The starting design is a 113-residue nanobody set against a bacterial PemK-like protein, which it meets with all three CDR loops and part of its framework.

Target sequence: MKNAGDVVLMPFPFTNLESSKKRPVLLLRKLDNSHDDWLVCMISSQLRQLDPDLDWVLSDSDPEFNNSGLKTSSVFRLSRIAVLDGSLLIGKLGEIPENQLSSLRHRIAD

Starting nanobody: DVQLQASGGGSVQAGGSLRLSCVASQNILTFISMGWYRQVPGSQRERVALIADDIIKYAGSVEGRFTISRDNAKNSIYLQMNNLKPEDSAVYYCRAAGSRIYWGQGTQVTVSS

Here is the predicted structure of the unmutated complex.
């Protein structure tokens, strides 16, 4: 159902937009706390990186792009992580490879 | 640096109503979600209600009796609890989730039969 490495849609609670918007996020890992809580990072089609040491750009020419379910080159904003209740996930778009997921998780881990 | 202040608990007879309030120390629009959890001694906290943008979810045991709402101008969420039952007795905690999880201190609800 939900797996780390999934690219999913979620509601857009961090903006003052007048309409409900769905935003893609990456599921980084499930929290070890008896709840359905997930560490996620935001994904944006705005290719300016906020943090060049942390953020990852997935180009639409990269081999892993096709399985991601994203429509255009995107930034995975590892500088803007959040906790998502898994019941809020709207749907799965795609996924990233396990090796790439592991690389991203090491960037944010101690 | 994020503080959540929960209030509104108390004692009530079965069938009664209470309204819980939770005030956040920062703009609640910066959180991905907020909610109410409850805990009976010896058990883990269970989710009672969740609000994220225009999505609302309830535990099945409270659906139809409890209503979560928010007031963005007051940085607050509320839980209106109607038709209370003895099994609703618990400490109720406000939770906010953003870059991490934040918990309030809890407020006791006691429903006598």
């Amino acid at each position: 159902m939900k797996n780390a490495g999934d690219v999913v849609l979620m509601p857009f609670p961090f903006t003052n937009l007048e309409s409900s918007k769905k935003r893609p996020v990456l599921l980084l890992r499930k929290l070890d706390n008896s709840h359905d809580d997930w560490l996620v990072c935001m994904i944006s089609s705005q290719l300016r990186q906020l943090d060049p040491d942390l953020d990852w750009v997935l180009s639409d020419s990269d081999p892993e792009f096709n399985n991601s379910g994203l429509k255009t080159s995107s930034v995975f904003r590892l500088s803007r992580i959040a906790v998502l209740d898994g019941s809020l996930l709207i749907g799965k778009l795609g996924e990233i490879p396990e090796n790439q997921l592991s690389s991203l998780r090491h960037r944010i881990a101690d | 640096d994020v503080q959540l202040q929960a209030s509104g608990g108390g004692s009530v007879q079965a069938g009664g109503s209470l309204r819980l309030s939770c005030v956040a120390s920062q703009n609640i629009l910066t959180f991905i979600s907020m909610g109410w959890y409850r805990q009976v001694p010896g058990s883990q906290r269970e989710r009672v209600a969740l609000i994220a943008d225009d999505i609302i979810k309830y535990a099945g045991s409270v659906e139809g009796r409890f209503t979560i709402s928010r007031d963005n101008a007051k940085n607050s969420i509320y839980l209106q609890m109607n038709n209370l039952k003895p099994e609703d007795s618990a400490v109720y905690y406000c939770r906010a989730a953003g870059s991490r999880i934040y918990w309030g201190q809890g407020t006791q609800v006691t429903v006598s039969s």

Residues are numbered sequentially along each chain, without an antibody numbering scheme. All structures and outcomes here are computed, and no experiment supports them.

The binder's CDR3 lies along a target strand, where G98 makes a backbone-to-backbone hydrogen bond with V83 while A97 and I101 rest against that same valine. Nearby, the binder's R95 forms a salt bridge with the target's D37. In CDR1, I32 sits against the target's P13 and L84. In CDR2, L50, A52 and I55 gather around the target's L88, with L50 also reaching D85 and I55 reaching P11, while D53 meets P13 and K57 meets S87.

From the framework, R47 forms a salt bridge with the target's D85 and a hydrogen bond with S87. Y37 leans on the target's H35, and Q44 hydrogen-bonds to S34.

Each round makes substitutions in the parent sequence, the best design up to that point, and is judged against it.

## Round 1: positions 29, 57 and 98

What happens with L29Y, K57Q and G98W? The variant ranks far lower, with no reliable binding pose, so the starting design remains the parent.

In the parent, L29 grazes the target's F14, K57 rests on S87, and G98 bonds to the V83 backbone. Two bulky aromatic rings arrive as a positive charge leaves. Crowding is plausible, but no single substitution can be blamed.

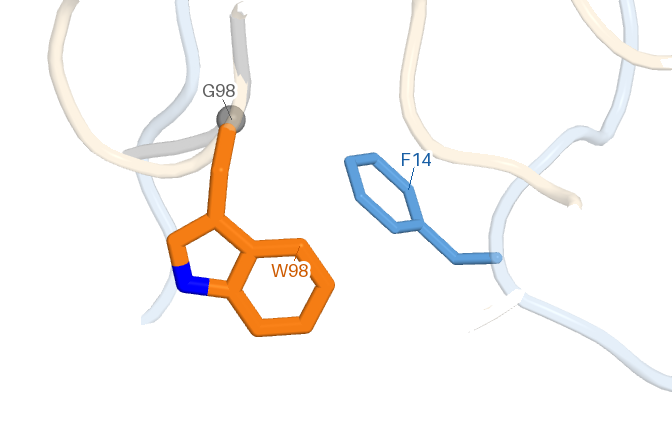
G98W is laid onto the parent's pose near the target's F14, with the old side chain gray, the new one orange and target residues blue. Each close-up shows one of several predicted models, with close polar atoms joined by dashes; only those that persist from model to model count as bonds in the text.

## Round 2: positions 50, 53 and 101

How does the nanobody take L50P, D53V and I101P? The set is computed to be highly unfavorable and is dropped, with no dependable placement on the target.

L50 had covered the target's D85 and L88, D53 had met P13, and I101 had rested on V83. Proline restricts the backbone and cannot donate a backbone hydrogen bond, so the two prolines may distort the binder as well as remove useful nonpolar surface.

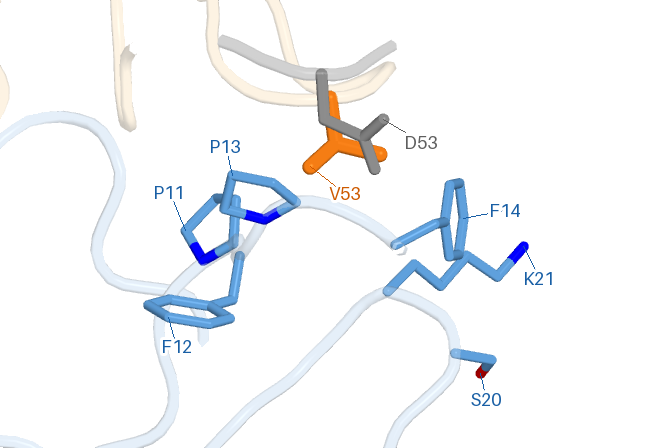
D53V is shown with the target's P11 to F14, S20 and K21.

## Round 3: position 97

What does A97T do alone? The variant is expected to be a stronger binder and becomes the parent sequence.

Both alanine and threonine sit against the target's V83, so the partner is unchanged. Threonine is a little larger and its branched shape suits extended backbone. It may fit the valine more snugly or steady CDR3, though the contacts do not settle which.

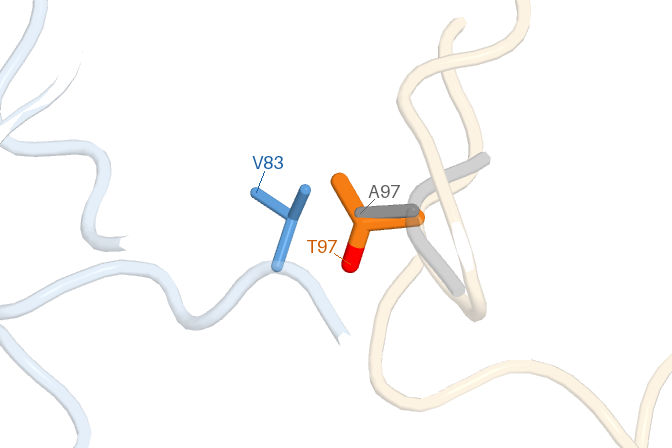
A97T is shown beside the target's V83.

## Round 4: positions 29, 32 and 99

Where do L29D, I32D and S99R lead? They rank far below the parent and are discarded, and the model cannot settle on a pose.

In the parent that carries T97, L29 rests on the target's F14 and I32 on P13, while S99 skims I81, A82 and V83. All three substitutions bring charge to a nonpolar surface. Shedding water from a charged group is costly without a partner, which could matter especially at the closely packed position 32.

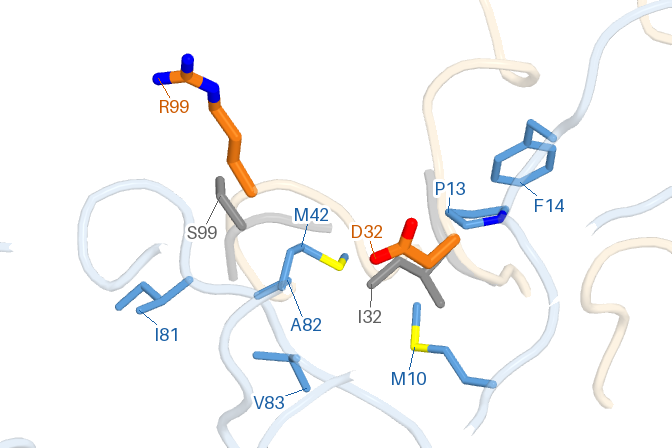
I32D and S99R are laid onto the parent's pose near the target's P13, F14 and I81 to V83.

## Round 5: positions 30, 32 and 95

What comes of T30N, I32L and R95K? The prediction is a weaker binder, so the parent stays.

N30 loses the faint touch that threonine made with the target's F14. L32 keeps P13 and adds F12 and L84, and K95 preserves the salt bridge with D37. The contacts therefore offer little explanation. Lysine may hold the aspartate less well than arginine's broad, flat group does, but that change is not tested alone.

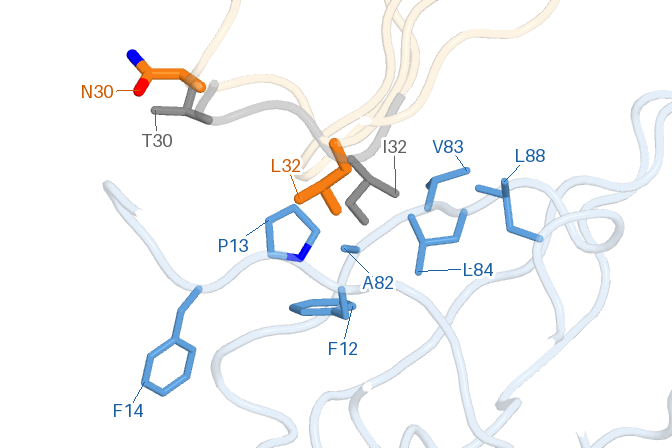
I32L and T30N are shown with the target's F12, P13, F14 and L84.

## Round 6: positions 30, 100 and 101

How do T30I, R100I and I101A fare? This variant ranks much lower and is set aside.

I30 makes no lasting contact where threonine brushed the target's F14, and position 100 stays at the fringe of V83. The clearest change is at 101, where isoleucine lay against V83 and the shorter alanine hardly reaches it. Uncovering that valine is a reasonable suspect, although the other substitutions may contribute.

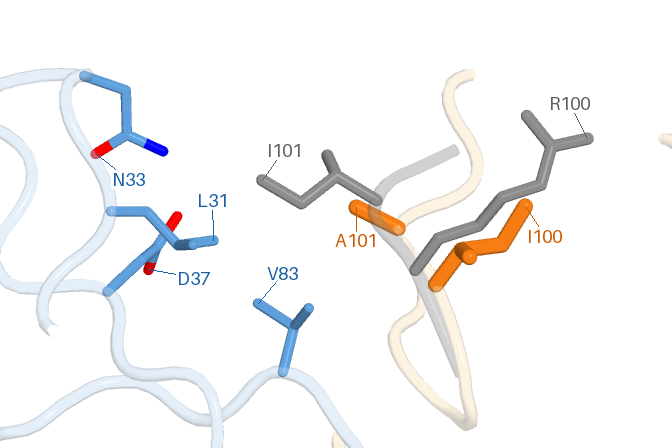
I101A and R100I are shown with the target's L31, N33, D37 and V83.

## Round 7: positions 33, 53 and 99

What follows from S33V, D53L and S99I? Together they are computed to be strongly unfavorable, and none is kept.

L53 settles against the target's P13 and S20, where aspartate had only skimmed the loop, and I99 makes firmer contact with I81. V33 lightly touches L84, D85 and L88, whereas serine grazed F14 and L88. Elsewhere, the binder's K57 gains L88 and a hydrogen bond to the S87 backbone, and W103 reaches H35, but I55 loses L88. The added contacts do not explain the drop, though the shifts around L88 suggest a disturbed CDR2 fit.

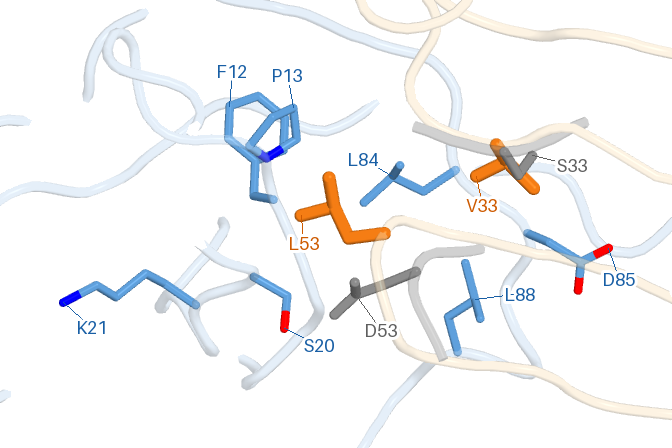
D53L and S33V are shown with the target's P13, S20, L84, D85 and L88.

## Round 8: position 98

Does G98A make a difference? It ranks about level with the parent, which is retained.

The hydrogen bond to the target's V83 survives, and the binder's I32 picks up a contact with A82. Because that bond uses main-chain atoms, alanine can make it too. Glycine's special flexibility seems unnecessary here.

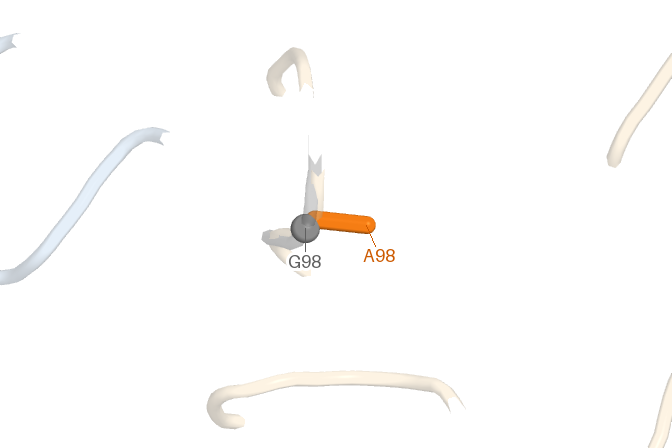
G98A is shown with no target residue close enough to be drawn.

## Round 9: positions 32, 33 and 98

What is the effect of I32V, S33Y and G98D? A much weaker binder is expected, and the parent is unchanged.

V32 keeps the target's P13 and adds F14 and L84, while D98 maintains the backbone bond to V83. Y33 reaches much farther than serine, hydrogen-bonding to D37 and lying against L84, D85 and L88. As in round 7, the binder's K57 gains a bond to the S87 backbone while I55 loses L88. Both rounds enlarge residue 33, hinting that bulk there shifts CDR2, though neither isolates the cause.

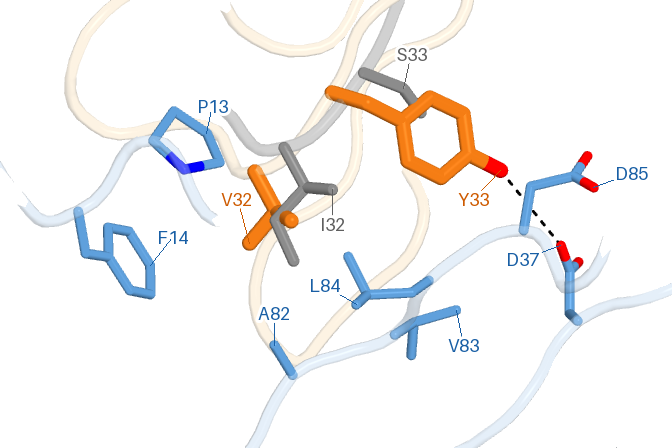
I32V and S33Y are shown with the target's P13, F14, D37, L84 and D85.

## Round 10: position 33

What about S33T by itself? It ranks lower, so serine stays.

Serine grazes the target's F14 and L88, and threonine grazes L84 and L88. Such light contacts explain little, but here the loss belongs to one added methyl group. Together with the valine and tyrosine variants, this suggests that position 33 has little room to spare.

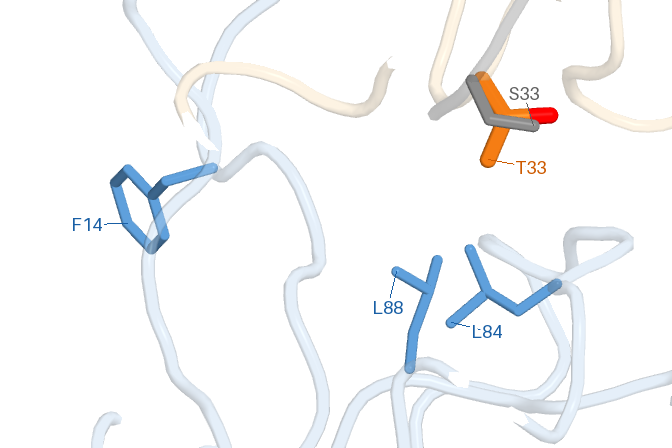
S33T is shown with the target's F14, L84 and L88.

## Round 11: positions 29, 98 and 99

How do L29G, G98R and S99D turn out? The combination is computed to be favorable, and all three join T97 in the new parent sequence.

G29 gives up leucine's packing against the target's F14 and only brushes P13 and F14. R98 keeps the backbone bond to V83, and D99 skims I81 to V83 as serine did. These contacts do not account for the gain. Glycine might let CDR1 relax, or the neighboring opposite charges might steady CDR3, but the credit belongs to the set.

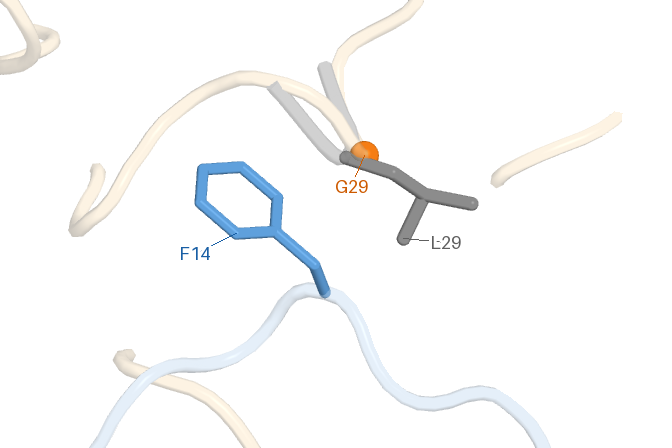
L29G is shown beside the target's F14.

## Round 12: positions 29, 95 and 98

What do G29R, R95F and R98K bring? The variant ranks far beneath the new parent and is rejected, with no trustworthy pose.

Phenylalanine cannot replace the salt bridge from R95 to the target's D37, which makes it a likely contributor. G29R also puts a long, charged side chain near P13 and F14. R98K conserves charge at a position that bonds to V83 through its backbone, but its own effect is unknown.

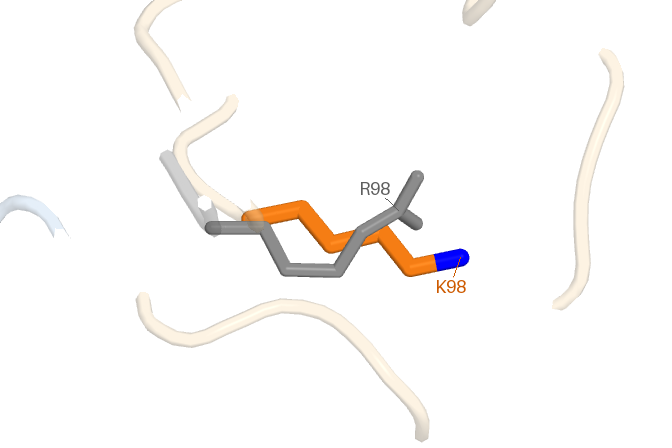
R98K is laid onto the parent's pose, with no target residue near enough to be drawn.

## Round 13: positions 32, 33 and 53

What results from I32F, S33K and D53S? Predicted binding is far weaker and the pose is uncertain, so the parent stands.

In this parent, I32 fits against the target's P13 and L84, S33 just reaches L88, and D53 both touches and hydrogen-bonds to S20. Phenylalanine and lysine may overfill the space at 32 and 33, while the shorter serine may fall short of S20.

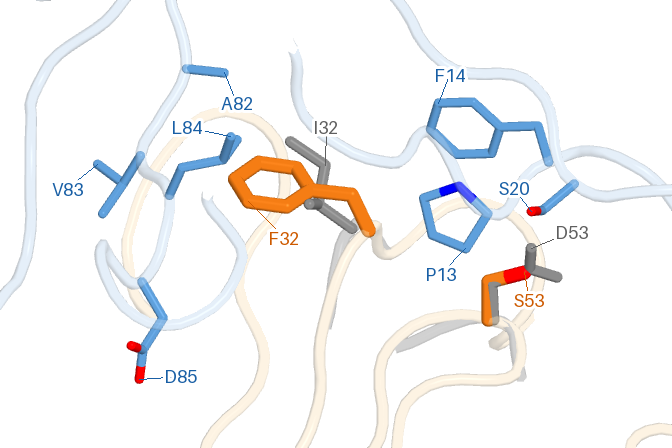
I32F and D53S are laid onto the parent's pose near the target's P13, F14, S20 and L84.

## Round 14: positions 52, 55 and 57

How does CDR2 respond to A52M, I55D and K57L? The variant ranks far lower and is not carried forward.

The nanobody adopts a different pose. Previously A52 and I55 met the target's L88, I55 also met P11, and K57 met S87. Now all three positions touch the target's K71, with D55 forming a salt bridge to it and M52 also reaching L93. Added bulk and charge probably spoil the nonpolar fit around L88, and the new salt bridge does not compensate.

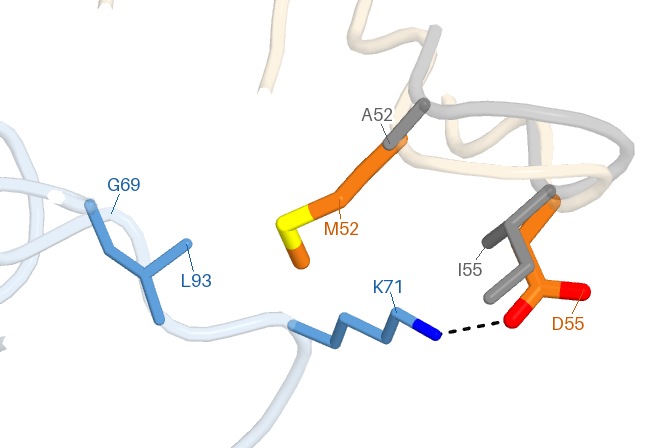
A52M and I55D are shown with the target's G69, K71 and L93, with the parent laid onto the variant's pose.

## Round 15: positions 31, 57 and 98

Where do F31W, K57T and R98L leave the design? They are computed to be very unfavorable, with no convincing pose, and the parent is kept.

F31 had only grazed the target's P13, K57 had rested on S87, and R98 had bonded to the V83 backbone. Threonine lacks lysine's reach, and leucine removes the positive charge beside the binder's D99. Either could matter, as could the larger ring at 31.

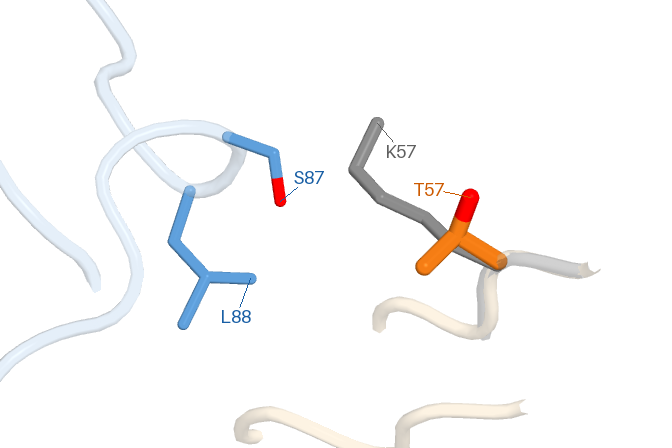
K57T is laid onto the parent's pose beside the target's S87 and L88.

## Round 16: position 50

What does L50I change? The variant is expected to be a weaker binder, so leucine remains.

Isoleucine still meets the target's D85 and L88, but its neighbors shift. The binder's A52 gains P11 and I55 gains I90, while K57 loses S87. The two side chains are the same size, so branching closer to the backbone probably nudges CDR2 into a poorer fit.

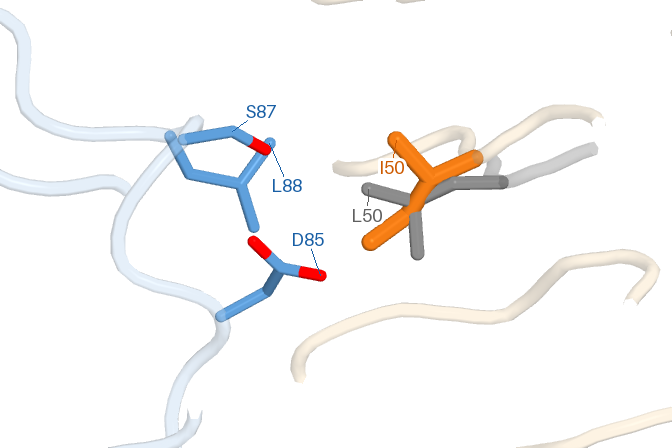
L50I is shown with the target's D85, S87 and L88.

## What this target wants

The best design comes from round 11 and carries L29G, A97T, G98R and S99D. It ranks higher than the starting design, and its interface is predicted with confidence.

Final nanobody: DVQLQASGGGSVQAGGSLRLSCVASQNIGTFISMGWYRQVPGSQRERVALIADDIIKYAGSVEGRFTISRDNAKNSIYLQMNNLKPEDSAVYYCRATRDRIYWGQGTQVTVSS

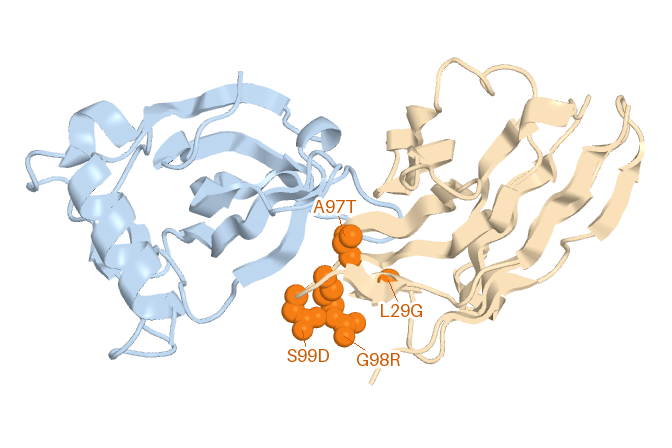
The final complex is shown with the target pale blue, the binder pale orange and the side chains that differ from the start as orange spheres.

The predictions favor a CDR3 that holds the target's V83 through a backbone hydrogen bond from position 98, with I101 alongside and threonine in preference to alanine at 97. The side chain at 98 can vary, although R98 is supported only in company with G29 and D99.

They also favor keeping the nonpolar fit of the binder's I32 against P13 and L84, and of L50, A52 and I55 around L88, with a small serine at 33. The best design's polar anchors are R95 to the target's D37, R47 to D85 and S87, and D53 to S20. K57 rests on the target's S87, and the untested framework residues Y37 and Q44 meet H35 and S34.

The clearest things to avoid are a larger residue at 33 and isoleucine at 50. Evidence from combined substitutions also argues against prolines at 50 and 101, charge at 32 or 55, a shortened side chain at 101 and loss of the positive charge at 95. Extra contacts often accompany a lower rank, so the predictions favor preserving this fit over simply touching more of the target.